Student: The target is a bacterial polymerase beta nucleotidyltransferase domain-containing protein: MEGKIQNYFKGKKEIASVYLFGSFVSGKFTKASDVDLAVLFEHACMESAESLKEKYMSELGRILRKDIDIIVMNTAGEMLLNQIYKKGKPILNQNRKFEKIFRIKSFMVYSDFEIYLKQIQNHFIRKIMET

The starting binder is a nanobody: QVQLVESGGGLVQAGGSLRLSCAASGYTSSITEMGWFRQAPGKEREGVAAMSASSDTTLYADSVKGRFTISRDKGKNTVYLQMDSLKPEDTATYYCAAGADDGYPVRVTHWGQGTQVTVSS

This is the structural model for those sequences.
């Protein structure tokens, strides 16, 4: 399974790294999906990230015959990023320099816990309103 | 626990230089990032510079890029902030910061007490 995931993403210029993580990671993604992935996009592709995510879920779901869920790491909150880095299994890293910069940038940007809590609350409110 | 001790703040004329130091002690093997933040009166705390504890990867705020340099002492958990070409707008309390828990490598988990930097015109 991991080899197929790696092969699917390998060589896609928009993808810096991919992590696999278990169903206990993040309350948002502990539910019906069979495979939970976290994907870090390169900067130039962020405008397309949501449509690419949908494409990957569909195509990779057919390859694996499984229900795929993908988290876009570039816009994930601090708490989710920490869970991915602590408990996630690295599947692919195609740009080590970019990933190190992303980690340090997150450290510098997400230092204010109150701002982070507001972002989490707003995200959950939007999810509830969409159902 | 990790403890952060800052030094090197003070009063300097515009165009001058200062070097801040921050030594980490305690359970330092858990530190993954270290950096510097600053807060001027009436403003939000902002990141100034940060670097990985295990590599040469660095990042700077746009307002200090080219004037400030973050570095570290290999084999010790000490980071430095060399501040050159100082401007009055660099006046702030400067805080050392560390991400010292692998569970939270992308947030500050420990703060220093702060050191005042005052740049006179």
């Amino acid at each position: 399974m991991e080899g197929k995931i790696q092969n699917y993403f390998k060589g896609k210029k928009e993808i810096a790294s991919v992590y696999l993580f278990g169903s206990f990671v993040s309350g948002k993604f502990t539910k019906a999906s069979d495979v939970d992935l976290a994907v870090l996009f390169e900067h130039a592709c962020m405008e397309s990230a949501e449509s690419l995510k949908e494409k990957y879920m569909s195509e990779l779901g057919r390859i694996l015959r499984k229900d795929i869920d993908i988290i876009v790491m570039n816009t994930a909150g601090e708490m989710l990023l920490n869970q991915i880095y602590k408990k996630g299994k690295p599947i692919l890293n195609q740009n080590r320099k970019f990933e190190k910069i992303f980690r340090i940038k997150s450290f510098m940007v997400y230092s204010d816990f109150e701002i982070y809590l507001k972002q989490i609350q707003n995200h959950f409110i939007r999810k509830i309103m969409e159902t | 626990q990790v403890q952060l001790v800052e030094s090197g703040g003070g009063l300097v004329q515009a165009g001058g230089s200062l070097r801040l130091s921050c030594a980490a002690s305690g359970y330092t093997s858990s530190i993954t990032e270290m950096g510097w933040f600053r807060q001027a009166p009436g403003k939000e705390r902002e990141g100034v510079a940060a670097m990985s504890a295990s590599s040469d990867t660095t990042l700077y705020a746009d307002s200090v890029k080219g004037r400030f340099t973050i570095s570290r002492d290999k084999g010790k958990n000490t980071v430095y902030l060399q501040m050159d070409s100082l401007k009055p707008e660099d006046t702030a309390t400067y805080y050392c910061a560390a991400g010292a828990d692998d569970g939270y490598p992308v947030r500050v988990t420990h703060w220093g007490q702060g050191t005042q930097v005052t740049v006179s015109s």

Where do they meet?

Tutor: At a mostly helical site. Numbering each chain sequentially, binder F37, A50, L59 and V108 cover a hydrophobic patch around target I104, F107 and M108. Binder E33 pairs with target R103, and the CDR3 loop reaches target E78, N82 and Y85. All structures and binding outcomes here are computed, not measured.

Student: The first trial is D102L/G103Y. Both old residues graze target K86, and the glycine also N82. Would this variant hold on more firmly?

Tutor: No, less firmly, by prediction. No reliable pose emerges. Added bulk or lost glycine flexibility may disturb CDR3.

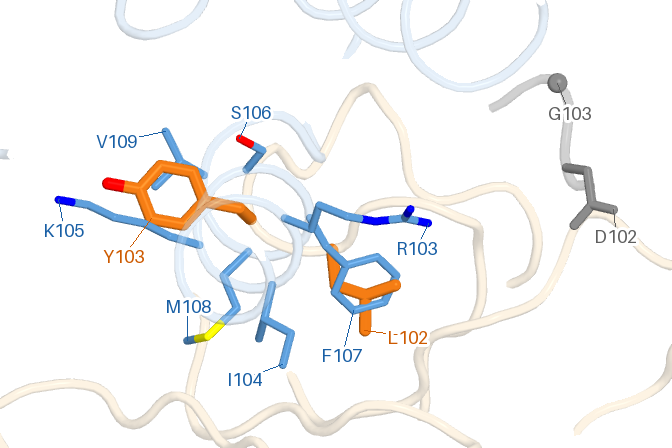
D102L/G103Y is laid onto the earlier pose near target R103 to V109, with old side chains gray, new ones orange and target residues blue. In every panel, a dashed line is a polar contact in that particular model; a bond that most other predictions lack is treated as absent in the text.

Student: Binder A97 lightly touches target F107, and binder Y104 rests against target N82. Would one expect A97Y/Y104N to bind less well?

Tutor: Yes, it is predicted to bind less well. The binder's placement is uncertain, and neither substitution can be blamed alone.

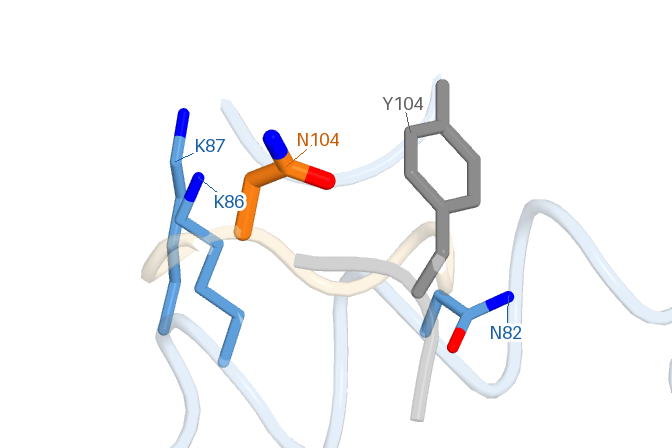
Y104N is laid onto the earlier pose beside target N82, K86 and K87.

Student: Binder G103 skims target N82 and K86, while binder P105 leans on that asparagine. Does G103R/P105G help, hurt or neither?

Tutor: It is predicted to be neutral, so the starting design stays. The arginine makes the same faint contacts, and the new glycine's backbone hydrogen-bonds to target R103. The proline ring seems dispensable.

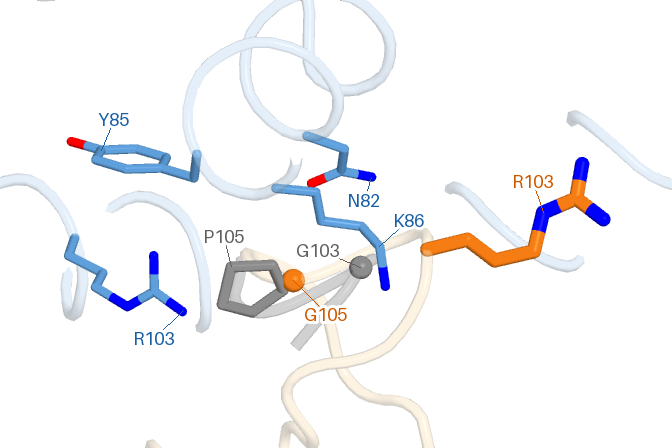
G103R/P105G is shown with target N82, Y85, K86 and R103.

Student: Binder S55 just reaches target K100, and binder R107 forms a salt bridge with target E78. Is S55D/R107N predicted to be an improvement?

Tutor: Yes, and it becomes the running best. The aspartate forms a salt bridge with target K100, while the asparagine trades the old bridge for a hydrogen bond to target N82. Either new pairing could explain the gain.

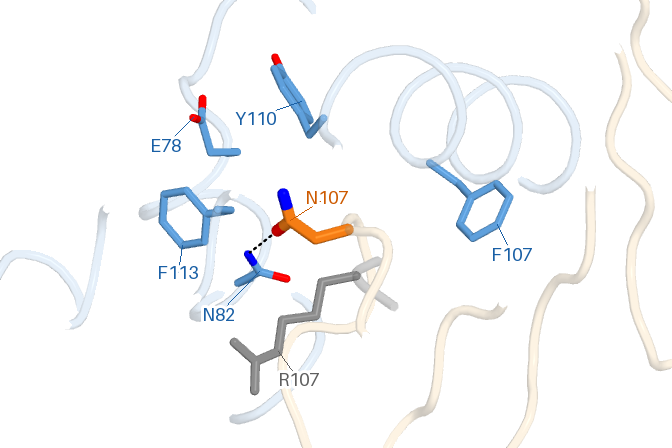
R107N is shown with target E78, N82, Y110 and F113.

Student: Binder L59 lies against target I104, K105 and M108, and binder G99 brushes target F107. Is L59V/G99S likely to strengthen binding?

Tutor: Yes, the prediction says so, and both are kept. Valine retains those neighbors and adds target I101, while serine sits against target F107. Closer fitting around the hydrophobic patch may be responsible.

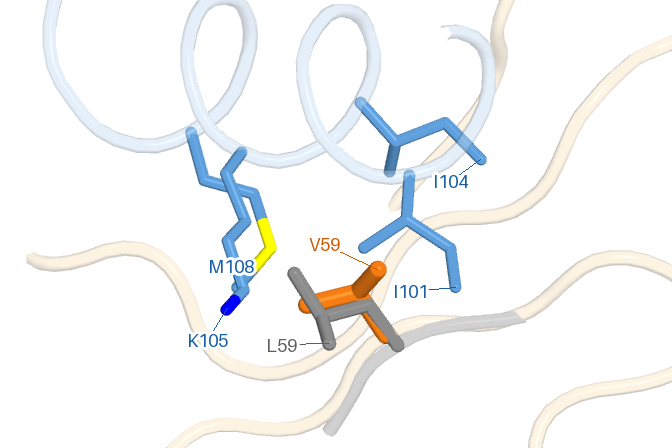
L59V is shown with target I101, I104, K105 and M108.

Student: Binder P105 now contacts target N82 and Y85, its backbone bonding to target R103. Does P105Y damage binding?

Tutor: It doesn't; predicted binding improves, and the tyrosine stays. It keeps the N82 contact and backbone bond. Binder G103 gains a backbone bond to target R103, binder Y104 moves from target N82 and F113 to K86, and binder T57 reaches target K97. The benefit may come from the loop resettling.

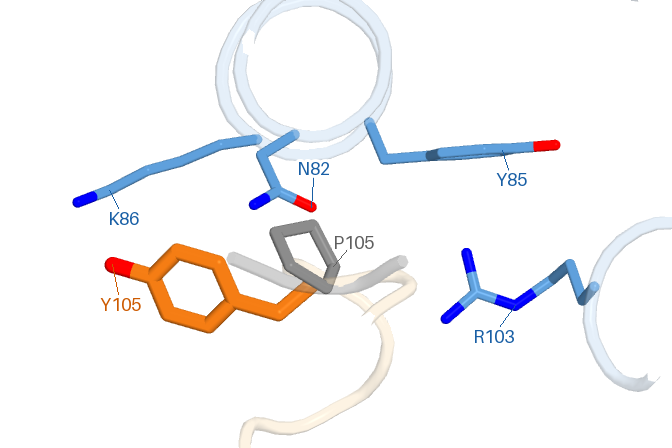
P105Y is shown with target N82, Y85, K86 and R103.

Student: Binder G35 makes glancing contact with target F107. Would G35D give a firmer hold?

Tutor: No, a far weaker one is predicted, without a dependable pose. A carboxylate beside that aromatic ring would probably be crowded and cut off from water.

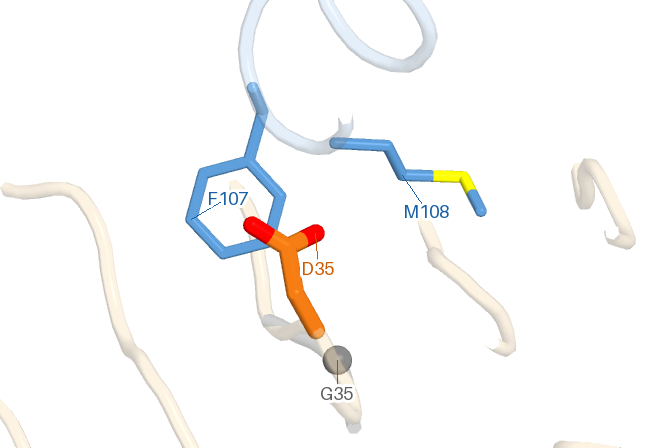
G35D is laid onto the earlier pose beside target F107 and M108.

Student: Binder S54 hydrogen-bonds to target K100. Is S54G expected to bind less well than the running best?

Tutor: No, comparable binding is predicted, and serine stays. Glycine makes no lasting contact, but binder D55 may engage that lysine well enough alone.

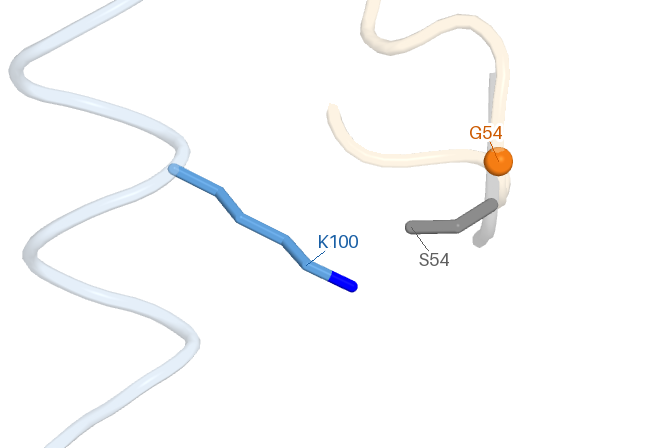
S54G is shown with target K100.

Student: Binder D55 pairs with target K100, and binder A97 grazes target F107. How would you rate D55N/A97Y?

Tutor: It hurts predicted binding greatly. The binder docks differently, with the asparagine hydrogen-bonding to target D69 and the tyrosine skimming target E78 and M79. Lost charge, added bulk or both may dislodge it.

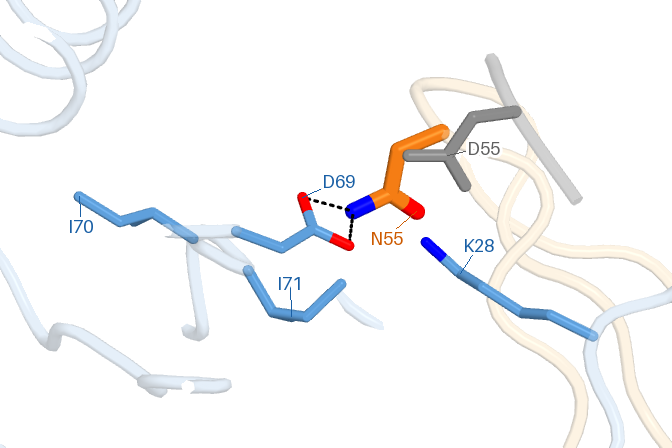
D55N is shown near target K28, D69, I70 and I71, with the old binder laid onto the new pose.

Student: Is A97Q alone, at that same spot beside target F107, predicted to improve on the running best?

Tutor: No, it is a large step backward, with no trustworthy pose. Every trial enlarging this alanine fares worse, suggesting there is little room.

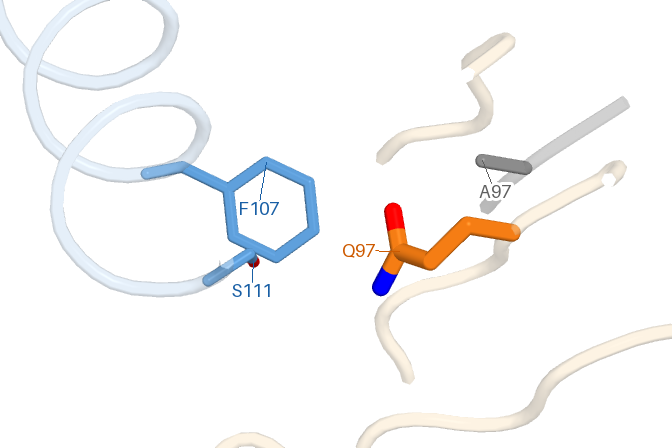
A97Q is shown with target F107 and S111.

Student: Binder V59 meets target I104, K105 and M108, and binder Y104 rests on target K86. Is V59L/Y104T likely to strengthen binding?

Tutor: No, it is predicted to be about neutral and is not kept. Both replacements touch the same partners, so these positions appear tolerant.

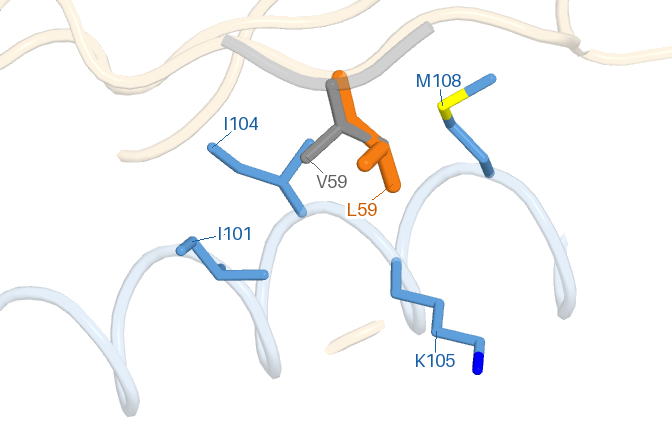
V59L is shown with target I101, I104, K105 and M108.

Student: V59I/N107D changes that valine again, plus an asparagine that touches target E78 and Y110 and hydrogen-bonds to N82. Does it damage binding?

Tutor: It does; modelled binding suffers badly, and the pose is unresolved. Repulsion between aspartate and target E78 is plausible, though isoleucine may contribute.

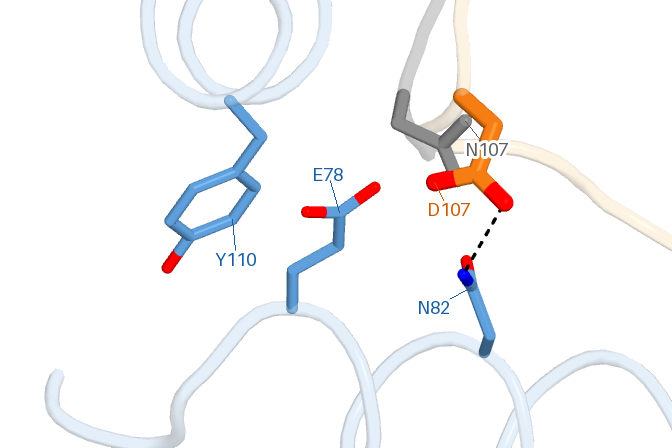
N107D is shown with target E78, N82 and Y110.

Student: Would Y104W, enlarging the ring against target K86, make the binder hold more firmly?

Tutor: No, about as firmly in the prediction, so tyrosine remains. Tryptophan meets the same lysine, and its extra surface apparently adds little.

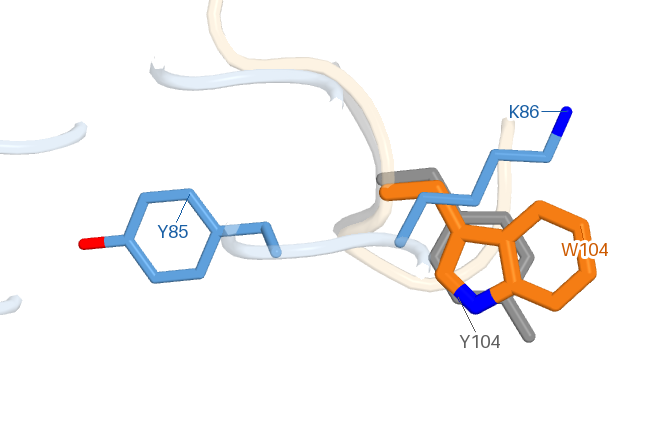
Y104W is shown with target Y85 and K86.

Student: Binder M34 brushes target F107, while binder D101 has no consistent partner. Would one expect M34I/D101S to bind less well?

Tutor: No, better binding is expected, and this becomes the running best. Contacts at both positions are unchanged, and binder T57 leaves target K97, so the contacts don't explain the gain.

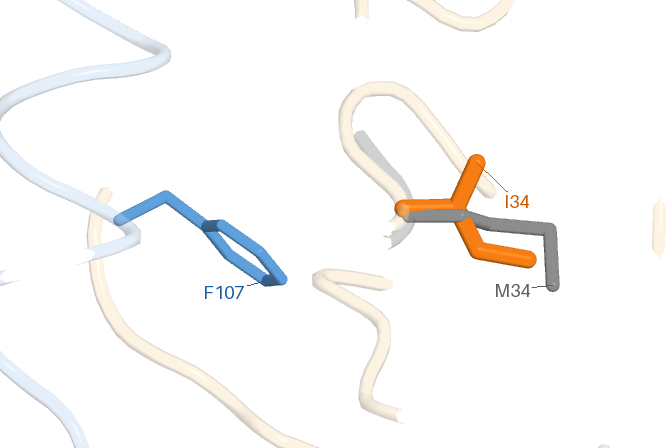
M34I is shown with target F107.

Student: Binder Y105 touches target N82 and bonds through its backbone to target R103. Binder N107 meets target E78, Y110 and F113 and bonds to N82. How does Y105P/N107R rate?

Tutor: It hurts, by prediction. Proline contacts target N82 and Y85, and arginine lies against target D112 and F113. Backbone bonds to target R103 and F107 disappear, suggesting that the two restored starting residues seat the loop less well.

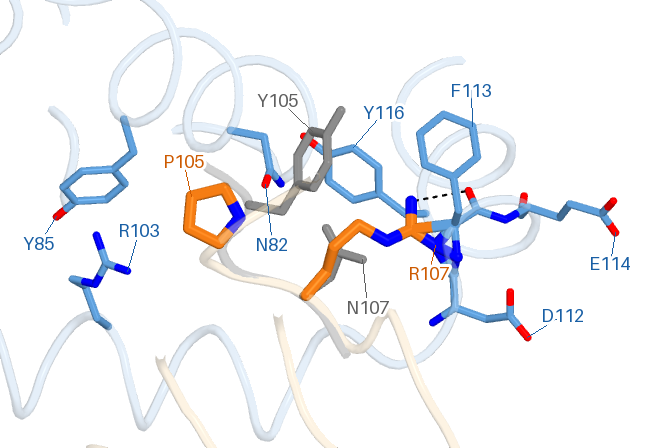
Y105P/N107R is shown with target N82, Y85, R103, D112 and F113.

Student: Binder V106 sits among target L81, Y85, S106 and Y110, with backbone bonds to target N82 and F107. Is V106Y a predicted improvement?

Tutor: No, a major step backward. Tyrosine hydrogen-bonds to target Y85 but loses those backbone bonds, and binder N107 lets go of target N82 and Y110. The ring is probably too large for the pocket.

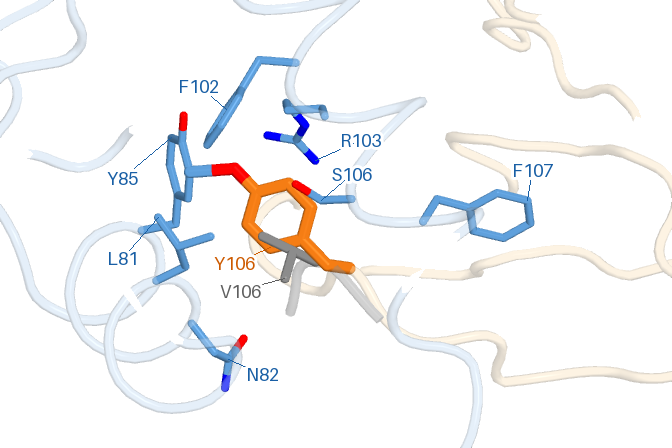
V106Y is shown with target L81, N82, Y85, R103 and S106.

Student: Binder E33 lies against target R103, I104 and F107, forming a salt bridge with the arginine. Is E33M likely to strengthen binding?

Tutor: No, it is predicted to weaken it. Methionine keeps those neighbors but loses the bridge, and binder G103 and Y105 lose their backbone bonds to that arginine. The charge may hold it in place for CDR3.

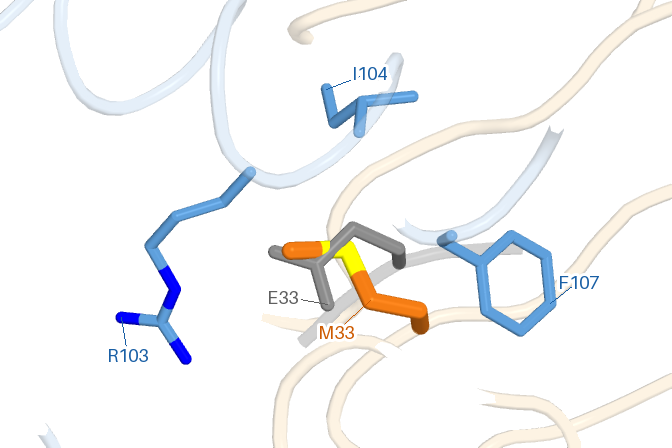
E33M is shown with target R103, I104 and F107.

Student: S54D/V106R replaces the serine bonded to target K100 and the valine among target L81, Y85, S106 and Y110. Does it damage binding?

Tutor: It does; computed binding suffers severely, and the pose shifts. Aspartate forms a salt bridge with target K100, but arginine leaves the pocket for target K86 and the backbones of Y85 and G88. Given V106Y, losing valine is the likelier cause.

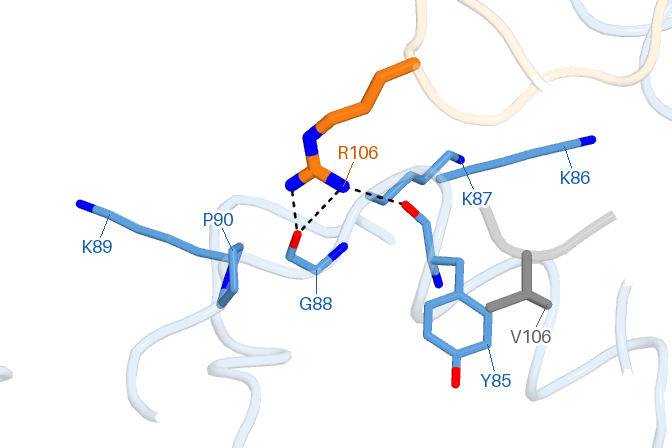
V106R is shown near target Y85 to P90, with the old binder laid onto the new pose.

Student: Which design is best overall?

Tutor: The one carrying M34I/S55D/L59V/G99S/D101S/P105Y/R107N, with a confidently modelled interface and far better predicted binding than the start: QVQLVESGGGLVQAGGSLRLSCAASGYTSSITEIGWFRQAPGKEREGVAAMSASDDTTVYADSVKGRFTISRDKGKNTVYLQMDSLKPEDTATYYCAASASDGYYVNVTHWGQGTQVTVSS

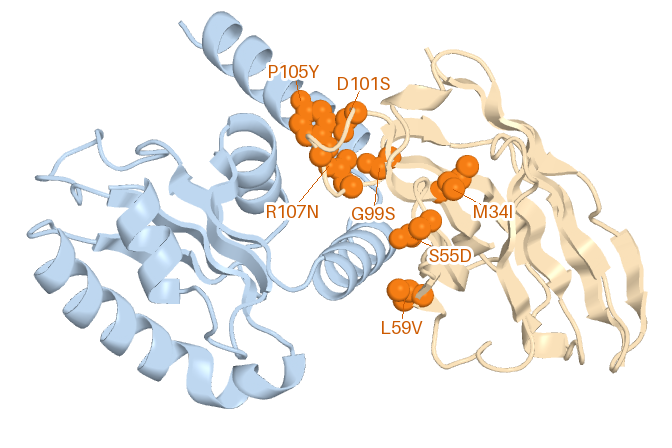
The final complex has the target in pale blue, the binder in pale orange and the substituted side chains as orange spheres.

Student: What does this target want from a binder?

Tutor: The predictions favor a covered hydrophobic patch with matched polar groups around it. Binder F37, A50, V59 and V108 cover target I104, F107 and M108, though of these only position 59 is varied. Binder 106 suits a compact hydrophobic residue, valine, that lets its backbone bond to target N82 and F107.

They also favor glutamate at binder 33 for target R103, and tyrosine over proline at binder 105. Aspartate at binder 55, facing target K100, and neutral asparagine at binder 107, facing target N82, are supported as a pair. Binder 54 and 104 appear more forgiving.

They argue against enlarging binder A97 or V106, removing the charge of binder E33, and placing an acid at binder 35 or, probably, 107.